# Reading a nanobody interface on R-spondin-2

R-spondin-2 is a secreted protein that enhances Wnt signalling. The site considered here is a cysteine-rich surface of short strands and connecting loops, and the binder is a nanobody (VHH).

Target sequence: ETGICKGCLSCSKDNGCSRCQQKLFFFLRREGMRQYGECLHSCPSGYYGHRAPDMNRCARCRIENCDSCFSKDFCTKCKVGFYLHRGRCFDECPDGFAPLDETMECVEGTHHHHHHHHHH

Starting nanobody: QVQLVESGGGLVQAGGSLRLSCTASGYTFGILVMAWYRQAPGKERELVAAIMKSGNPAYADSVKGRFTISRDNTKNTVSLQMDSLKPEDTAVYYCNAMRQDPRTGGRWYFWGQGTQVTVSS

A model of the two together, with the target as the first chain:
Amino acid sequence: ETGICKGCLSCSKDNGCSRCQQKLFFFLRREGMRQYGECLHSCPSGYYGHRAPDMNRCARCRIENCDSCFSKDFCTKCKVGFYLHRGRCFDECPDGFAPLDETMECVEGTHHHHHHHHHH
Amino acid sequence: QVQLVESGGGLVQAGGSLRLSCTASGYTFGILVMAWYRQAPGKERELVAAIMKSGNPAYADSVKGRFTISRDNTKNTVSLQMDSLKPEDTAVYYCNAMRQDPRTGGRWYFWGQGTQVTVSS
């Protein structure tokens, strides 16, 4: 409640923010039995900033096999077992690309020959 | 904070080319995505292209094969090469960047002031 109206153009004790200042994102937060609006500078993990004429909002990322996204159509991090390619998540990379497990992304065409040095 | 400054807009005839550039300054650590949006008169702002720090790009269907997004992480610069321009590409083009907090995953968005691109028929 204290600070709940930070960044709001409209706010109430029971519901928090209902409208945000122009640069902020409306986020509907749930804590136990309570639900209220906040105005945030940044959207939480699993949400992206959705710009809309009436009000900017934090919207859930709904891209298939995607954990985090930049926008409705651009994934930034895929679920485990999937690799990012051109904003989407695939369990196999397309021809000309190889999976890189460190980033969980498809990278262009370099299966570097793993030139193994002698282990001796 | 992050400041974004666009350049490269102008007037060009249909079939021509332009290259837009945008440089980020300020606290640029953690900028994961850089992107170009555009807004034509009477239309909503739409994503044109975006690119990950890793170089992984994506494009709107309307610009695939004509536009190329690229990124220089050492200069914090994103560019949009626009070829085979059409009158319907006329718009204000906005640079956009998303910073991700590495600890919390929080997503911060920053916008440039835009640069006008006008394609005459």
């Amino acid at each position: 409640e204290t600070g709940i109206c930070k960044g709001c153009l409209s706010c109430s004790k029971d519901n928090g923010c209902s409208r945000c200042q122009q640069k902020l994102f409306f986020f509907l937060r749930r804590e136990g039995m309570r639900q209220y609006g906040e105005c945030l500078h940044s959207c939480p993990s699993g949400y992206y900033g959705h710009r809309a004429p009436d009000m900017n909002r934090c919207a859930r990322c709904r891209i298939e096999n995607c954990d985090s996204c930049f926008s409705k159509d651009f994934c930034t991090k895929c679920k485990v077992g999937f690799y990012l390619h051109r904003g989407r998540c695939f369990d196999e990379c397309p021809d000309g690309f190889a999976p890189l497990d460190e980033t969980m992304e498809c990278v262009e065409g370099t299966h570097h020959h793993h030139h193994h040095h002698h282990h001796h | 904070q992050v400041q974004l400054v666009e350049s490269g807009g102008g007037l060009v005839q249909a079939g021509g080319s332009l290259r837009l550039s945008c440089t980020a300054s300020g606290y640029t650590f953690g900028i994961l995505v850089m992107a170009w949006y555009r807004q034509a008169p009477g239309k909503e702002r739409e994503l044109v292209a975006a690119i990950m720090k890793s170089g992984n790009p994506a494009y709107a269907d309307s610009v695939k094969g004509r536009f190329t997004i690229s990124r220089d992480n050492t200069k914090n610069t994103v560019s949009l090469q626009m070829d085979s321009l059409k009158p319907e590409d006329t718009a204000v083009y906005y640079c956009n960047a998303m910073r991700q907090d590495p600890r919390t995953g929080g997503r911060w968005y920053f916008w440039g002031q835009g640069t006008q691109v006008t394609v005459s028929s």

All structures and binding effects below come from a predictive model, and none from a bench experiment. Numbering runs sequentially along each chain, without an antibody scheme. Each variant is built on and compared with the template, meaning the best design so far.

## The CDRs against the target's strands

Variant A35->K + S54->Y behaves in the model as a severely compromised binder. In the template, A35 of CDR1 rests against target F70, and S54 of CDR2 hydrogen-bonds to target E105. The variant cannot be placed reliably on the target. A long, charged lysine probably fits poorly where a methyl group meets an aromatic ring, but either swap could be responsible.

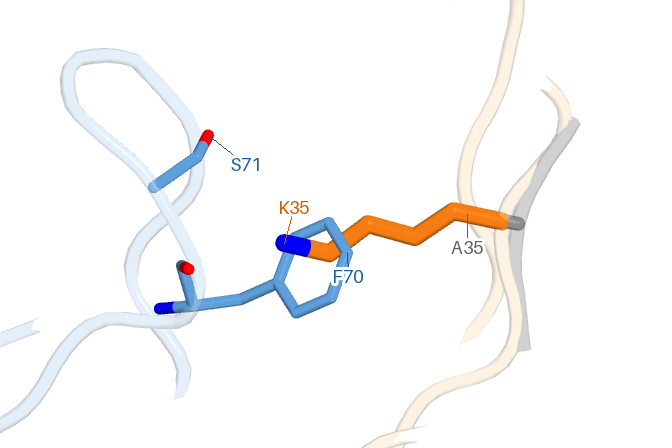
A35->K near target F70 and S71, with the variant laid onto the template's pose, the old side chain gray, the new one orange and target residues blue. Dashes in these pictures mark polar contacts in a single prediction; the text counts only contacts that most of the models share.

For L32->H, the predicted verdict is a greatly impaired binder. This CDR1 position lies against target T76 both before and after the swap, so the contacts alone do not explain the drop. Perhaps a flat, polar imidazole is a poor substitute for leucine's branched hydrocarbon.

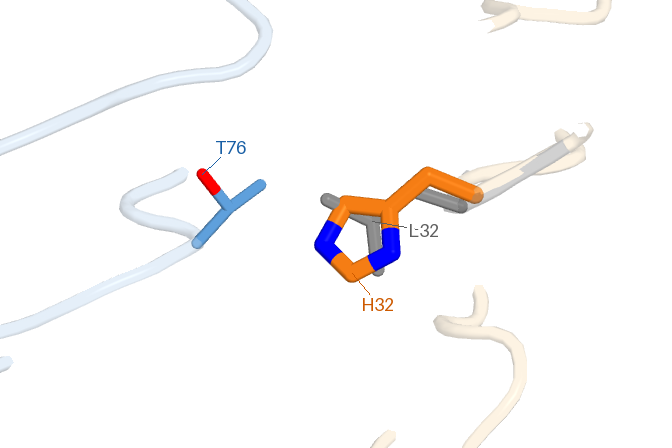
L32->H beside target T76.

The A50->Y + M52->A + Y109->T variant is predicted to bind far less strongly than the template. In CDR2, A50 normally touches target F70 and F74, while M52 covers target F74, T76 and L84. Y109 of CDR3 sits against target F25, G49 and F70 and hydrogen-bonds to the backbone of the latter two. No dependable binding arrangement emerges after the swaps. Crowding one spot while hollowing out others plausibly spoils the hydrophobic fit, though the effects cannot be separated.

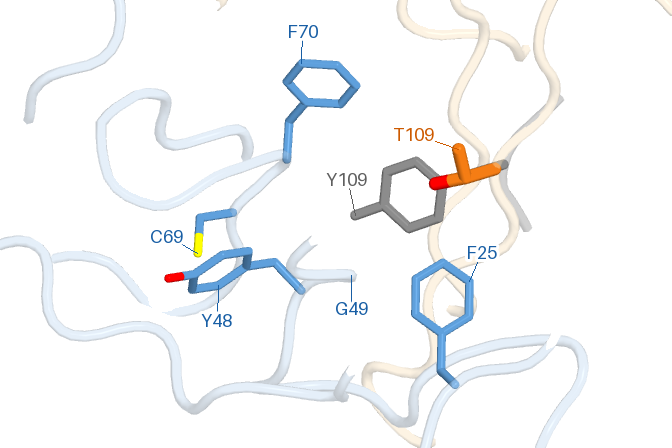
Y109->T, overlaid on the template's pose, with target F25, Y48, G49, C69 and F70.

Variant L32->G + N56->Y + A58->S is modelled as a much poorer binder. Besides L32's contact with target T76, it alters two CDR2 positions. N56 hydrogen-bonds to target E105 and the backbone of target L84 and R86, and A58 leans on target F74 and R86. The new complex is too uncertain to read. Losing the leucine or the amide could each matter, as could making position 58 polar.

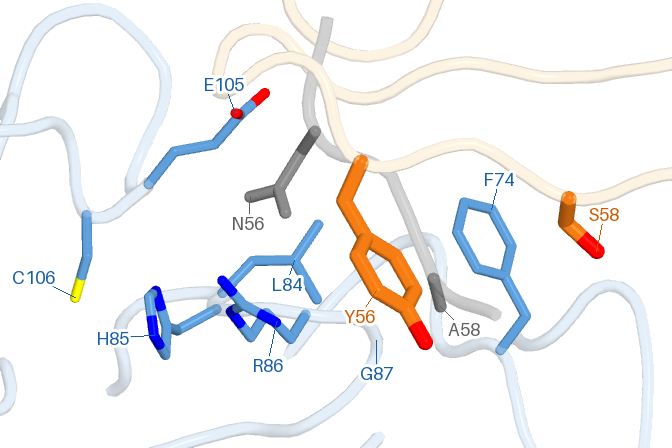
N56->Y and A58->S among target residues including F74, L84, R86 and E105.

## The CDR2 turn and its neighbouring loops

The computed verdict on S54->L is an impaired binder. Serine's hydrogen bond to target E105 disappears, and leucine only grazes target L100, T103 and E105. A hydroxyl suits a carboxylate, and such glancing contact apparently does not repay its loss.

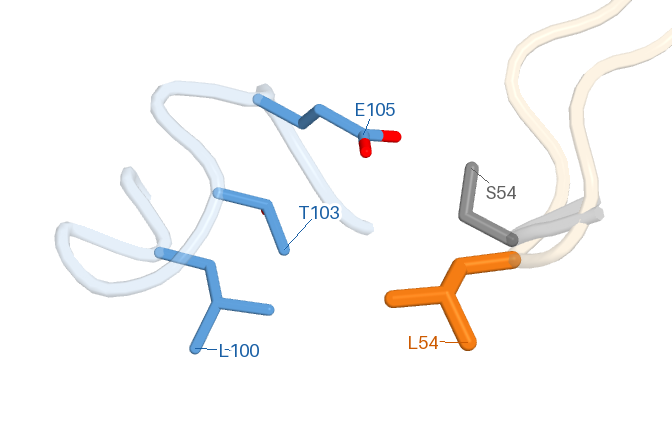
S54->L with target L100, T103 and E105.

The N56->Q + G106->N variant is expected to bind more strongly than the template. Q56 keeps the hydrogen bonds to target L84, R86 and E105, adds one to the backbone of target C106, and settles against target H85. In CDR3, binder N106 only skims target S42 through S45, and neighbouring R107 loses its hydrogen bond to target S68. Glutamine's extra methylene, which extends the amide's reach, is the likelier source of the gain, although neither swap is tested alone. Both pass into the new template.

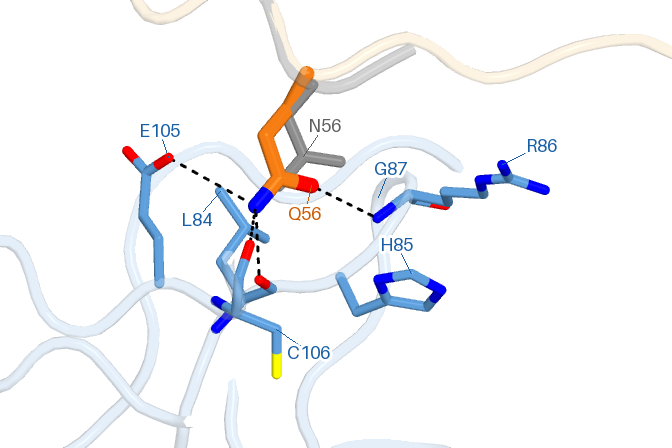
N56->Q with target L84, H85, R86, G87, E105 and C106.

Variant L32->K comes out of the prediction as a badly compromised binder. Leucine's contact with target T76 is gone, and lysine finds no lasting partner. Together with the histidine result, this suggests that the position needs a nonpolar side chain of about leucine's shape.

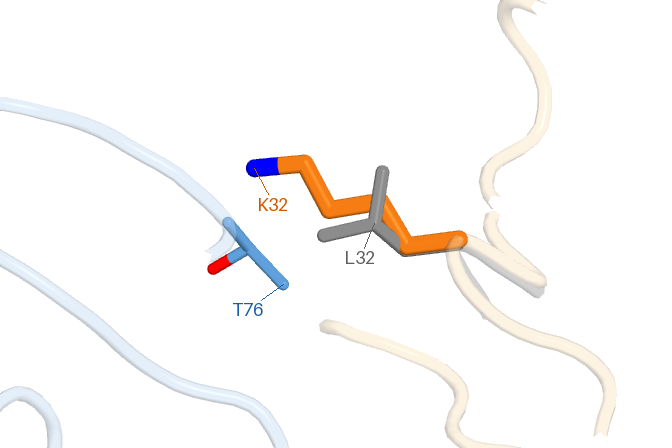
L32->K beside target T76.

For S54->G, the model's verdict is a weaker binder. Glycine makes no stable contact, so the serine's hydrogen bond to target E105 goes, and binder Q56 loses its bond to that glutamate too. Both a larger and a smaller replacement have now cost something, which points to the serine hydroxyl as the useful feature.

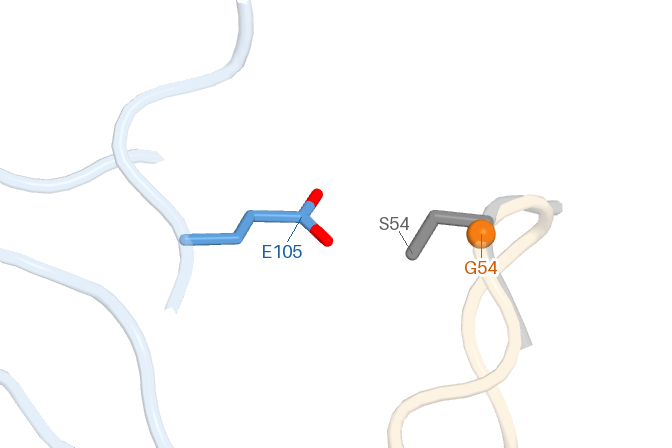
S54->G beside target E105.

## CDR3 along the target backbone

The L32->Y + R107->A variant is computed to bind much less strongly than the template. There, binder R107 pairs backbone to backbone with target C43 and hydrogen-bonds to target T76 and the backbone of target C69. The variant has no trustworthy pose. Alanine cannot make side-chain hydrogen bonds, but L32 is already sensitive on its own, so this does not show that arginine is required.

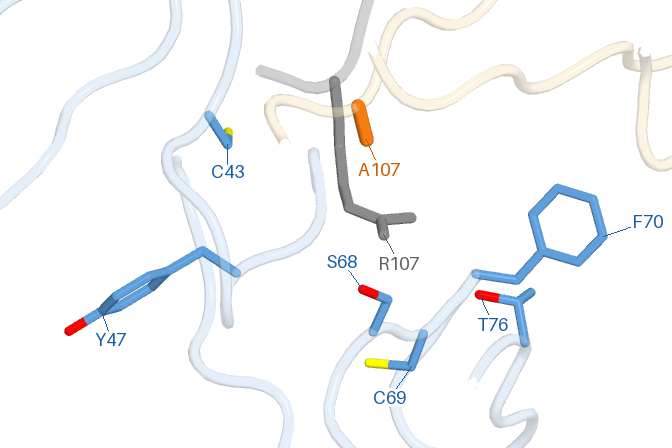
R107->A with target residues including C43, S68, C69 and T76.

Variant T104->L + Y109->W behaves in the model as a far worse binder. Position 104 just brushes target S45 with either residue. W109 still lies against target G49 and F70 and picks up target C43 and Y48, but gives up target F25 and the hydrogen bond to the G49 backbone. Binder N96 also gains contact with target F70. The likely, though not isolated, cause is that the bulkier indole cannot reproduce tyrosine's fit and hydrogen bonding.

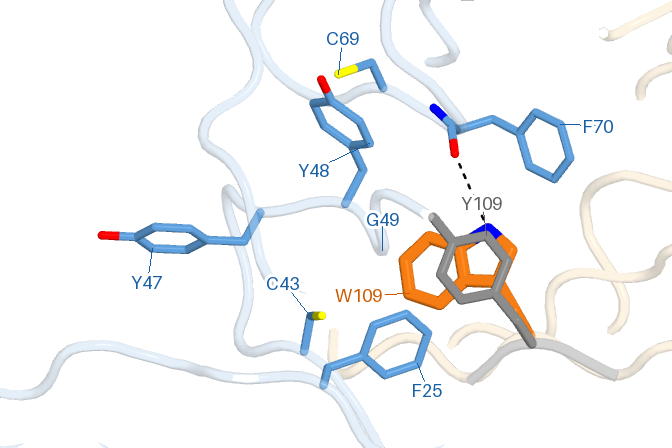
Y109->W with target residues including F25, C43, Y48, G49 and F70.

The predicted verdict on W108->A is a binder roughly equivalent to the template. Tryptophan covers target H41 and S42, whereas alanine hardly reaches S42, and binder Q56 loses its bond to target E105. Neither the large ring nor that bond seems essential. The template keeps W108.

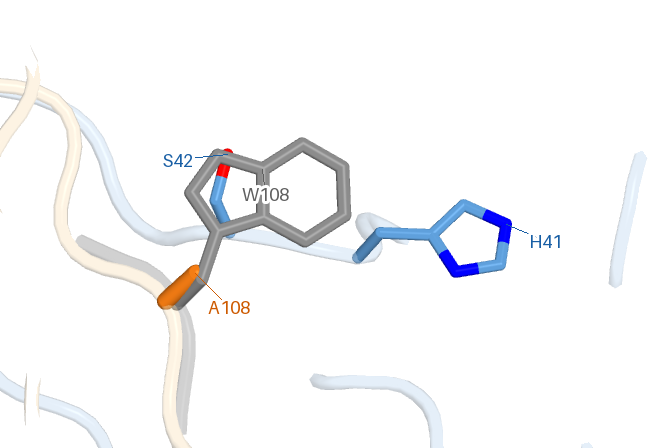
W108->A beside target H41 and S42.

## The rim and the aromatic patch

The P57->N variant is predicted to bind more strongly than the template. This CDR2 position is peripheral: proline grazes target R86, and asparagine grazes target F74 as well. Binder Q56 now nestles against target L84 but drops its bond to target E105, and binder V33 loses contact with target F74. These shifts do not clearly explain the gain, though removing proline's backbone constraint may let the loop settle better. N57 is carried forward.

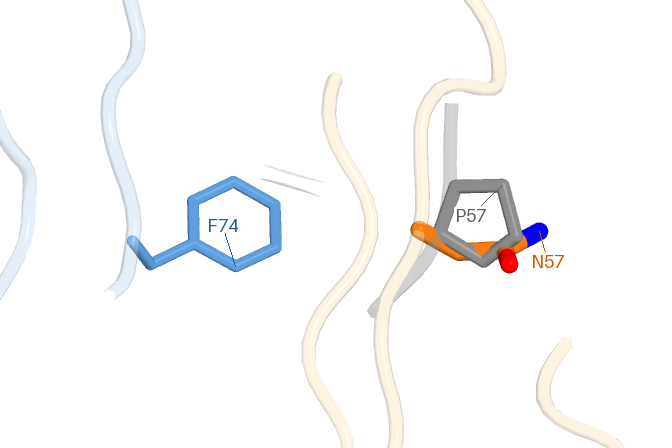
P57->N near target F74.

Variant F29->S + R107->Q + W108->Y is modelled as an improved binder. Position 29 in CDR1 has no persistent target contact either way. Q107 keeps the bonds to target C43 and C69 and trades the one to target T76 for one to the backbone of target Y47. Y108 covers target H41 and S42 as tryptophan does, and binder A50 regains contact with target F70. A neutral amide may suit this cluster of backbone groups better than arginine, but no single swap can take the credit. All three join the template.

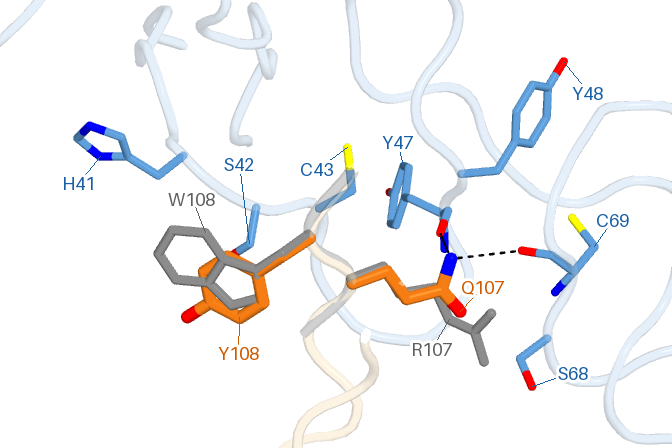
R107->Q and W108->Y with target residues including H41, S42, C43, Y47 and C69.

For N106->D, the computed verdict is an essentially equivalent binder. Both residues make only light contact with the target loop from S42 to S45, so the added negative charge presumably has little to interact with. The template retains N106.

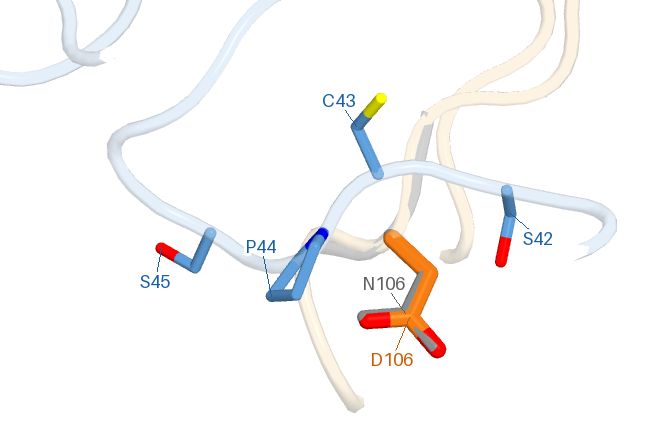
N106->D beside target S42, C43, P44 and S45.

The V33->L variant is expected to bind far less strongly than the template. In the current template, this CDR1 valine again touches both target F70 and F74, and so does leucine. However, binder A50 loses target F70, and binder Q107 loses its bond to the backbone of target Y47. The extra carbon probably acts as a wedge in a space that is already full. V33 stays.

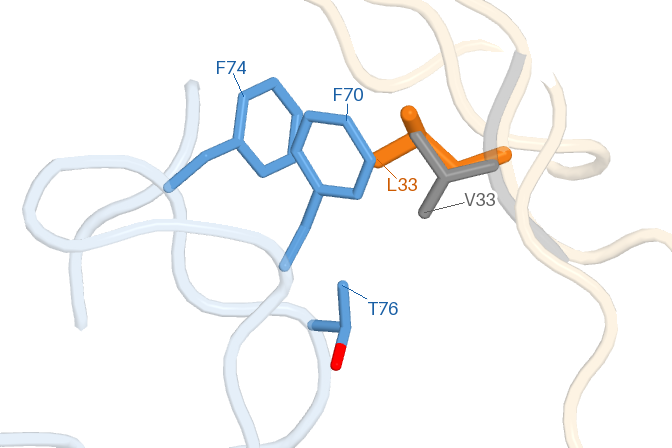
V33->L with target F70, F74 and T76.

## The whole interface

The best design combines F29->S + N56->Q + P57->N + G106->N + R107->Q + W108->Y. It is predicted to be a far better binder than the starting nanobody, and its interface is modelled with confidence.

Final nanobody: QVQLVESGGGLVQAGGSLRLSCTASGYTSGILVMAWYRQAPGKERELVAAIMKSGQNAYADSVKGRFTISRDNTKNTVSLQMDSLKPEDTAVYYCNAMRQDPRTGNQYYFWGQGTQVTVSS

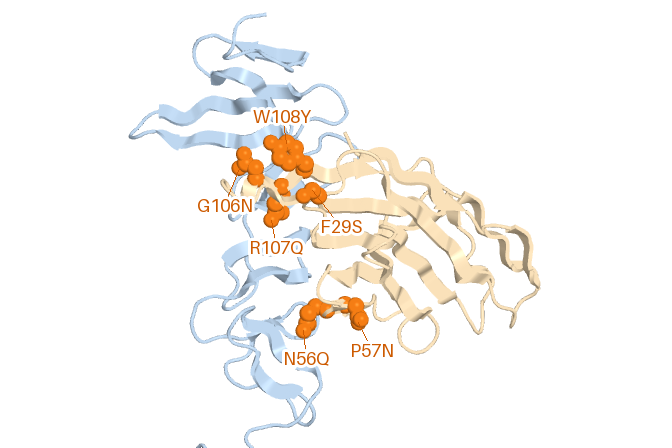
The whole final complex, with the target pale blue, the binder pale orange and side chains that differ from the start as orange spheres.

The predictions favor a closely fitted hydrophobic centre over target F70, F74 and T76, supplied by binder L32, V33, A35, Y37, A50, M52, A58 and M98. The evidence is firmest for leucine at 32 and valine at 33, since the others are changed only in combination or not at all. Tyrosine looks preferable at binder position 109, where it combines ring packing with hydrogen bonds to the target backbone.

Around that centre, they favor neutral hydrogen-bonding groups on the binder: serine at 54 for target E105 and, judging from combined swaps, glutamines at 56 and 107 for the target backbone. Asparagine is preferred to proline at 57, while binder positions 106 and 108 tolerate the changes tried. The things to avoid are polar or charged residues at 32, extra bulk at 33, loss of the small hydroxyl side chain at 54 and, less certainly, larger residues at 35 and 50 or replacement of Y109.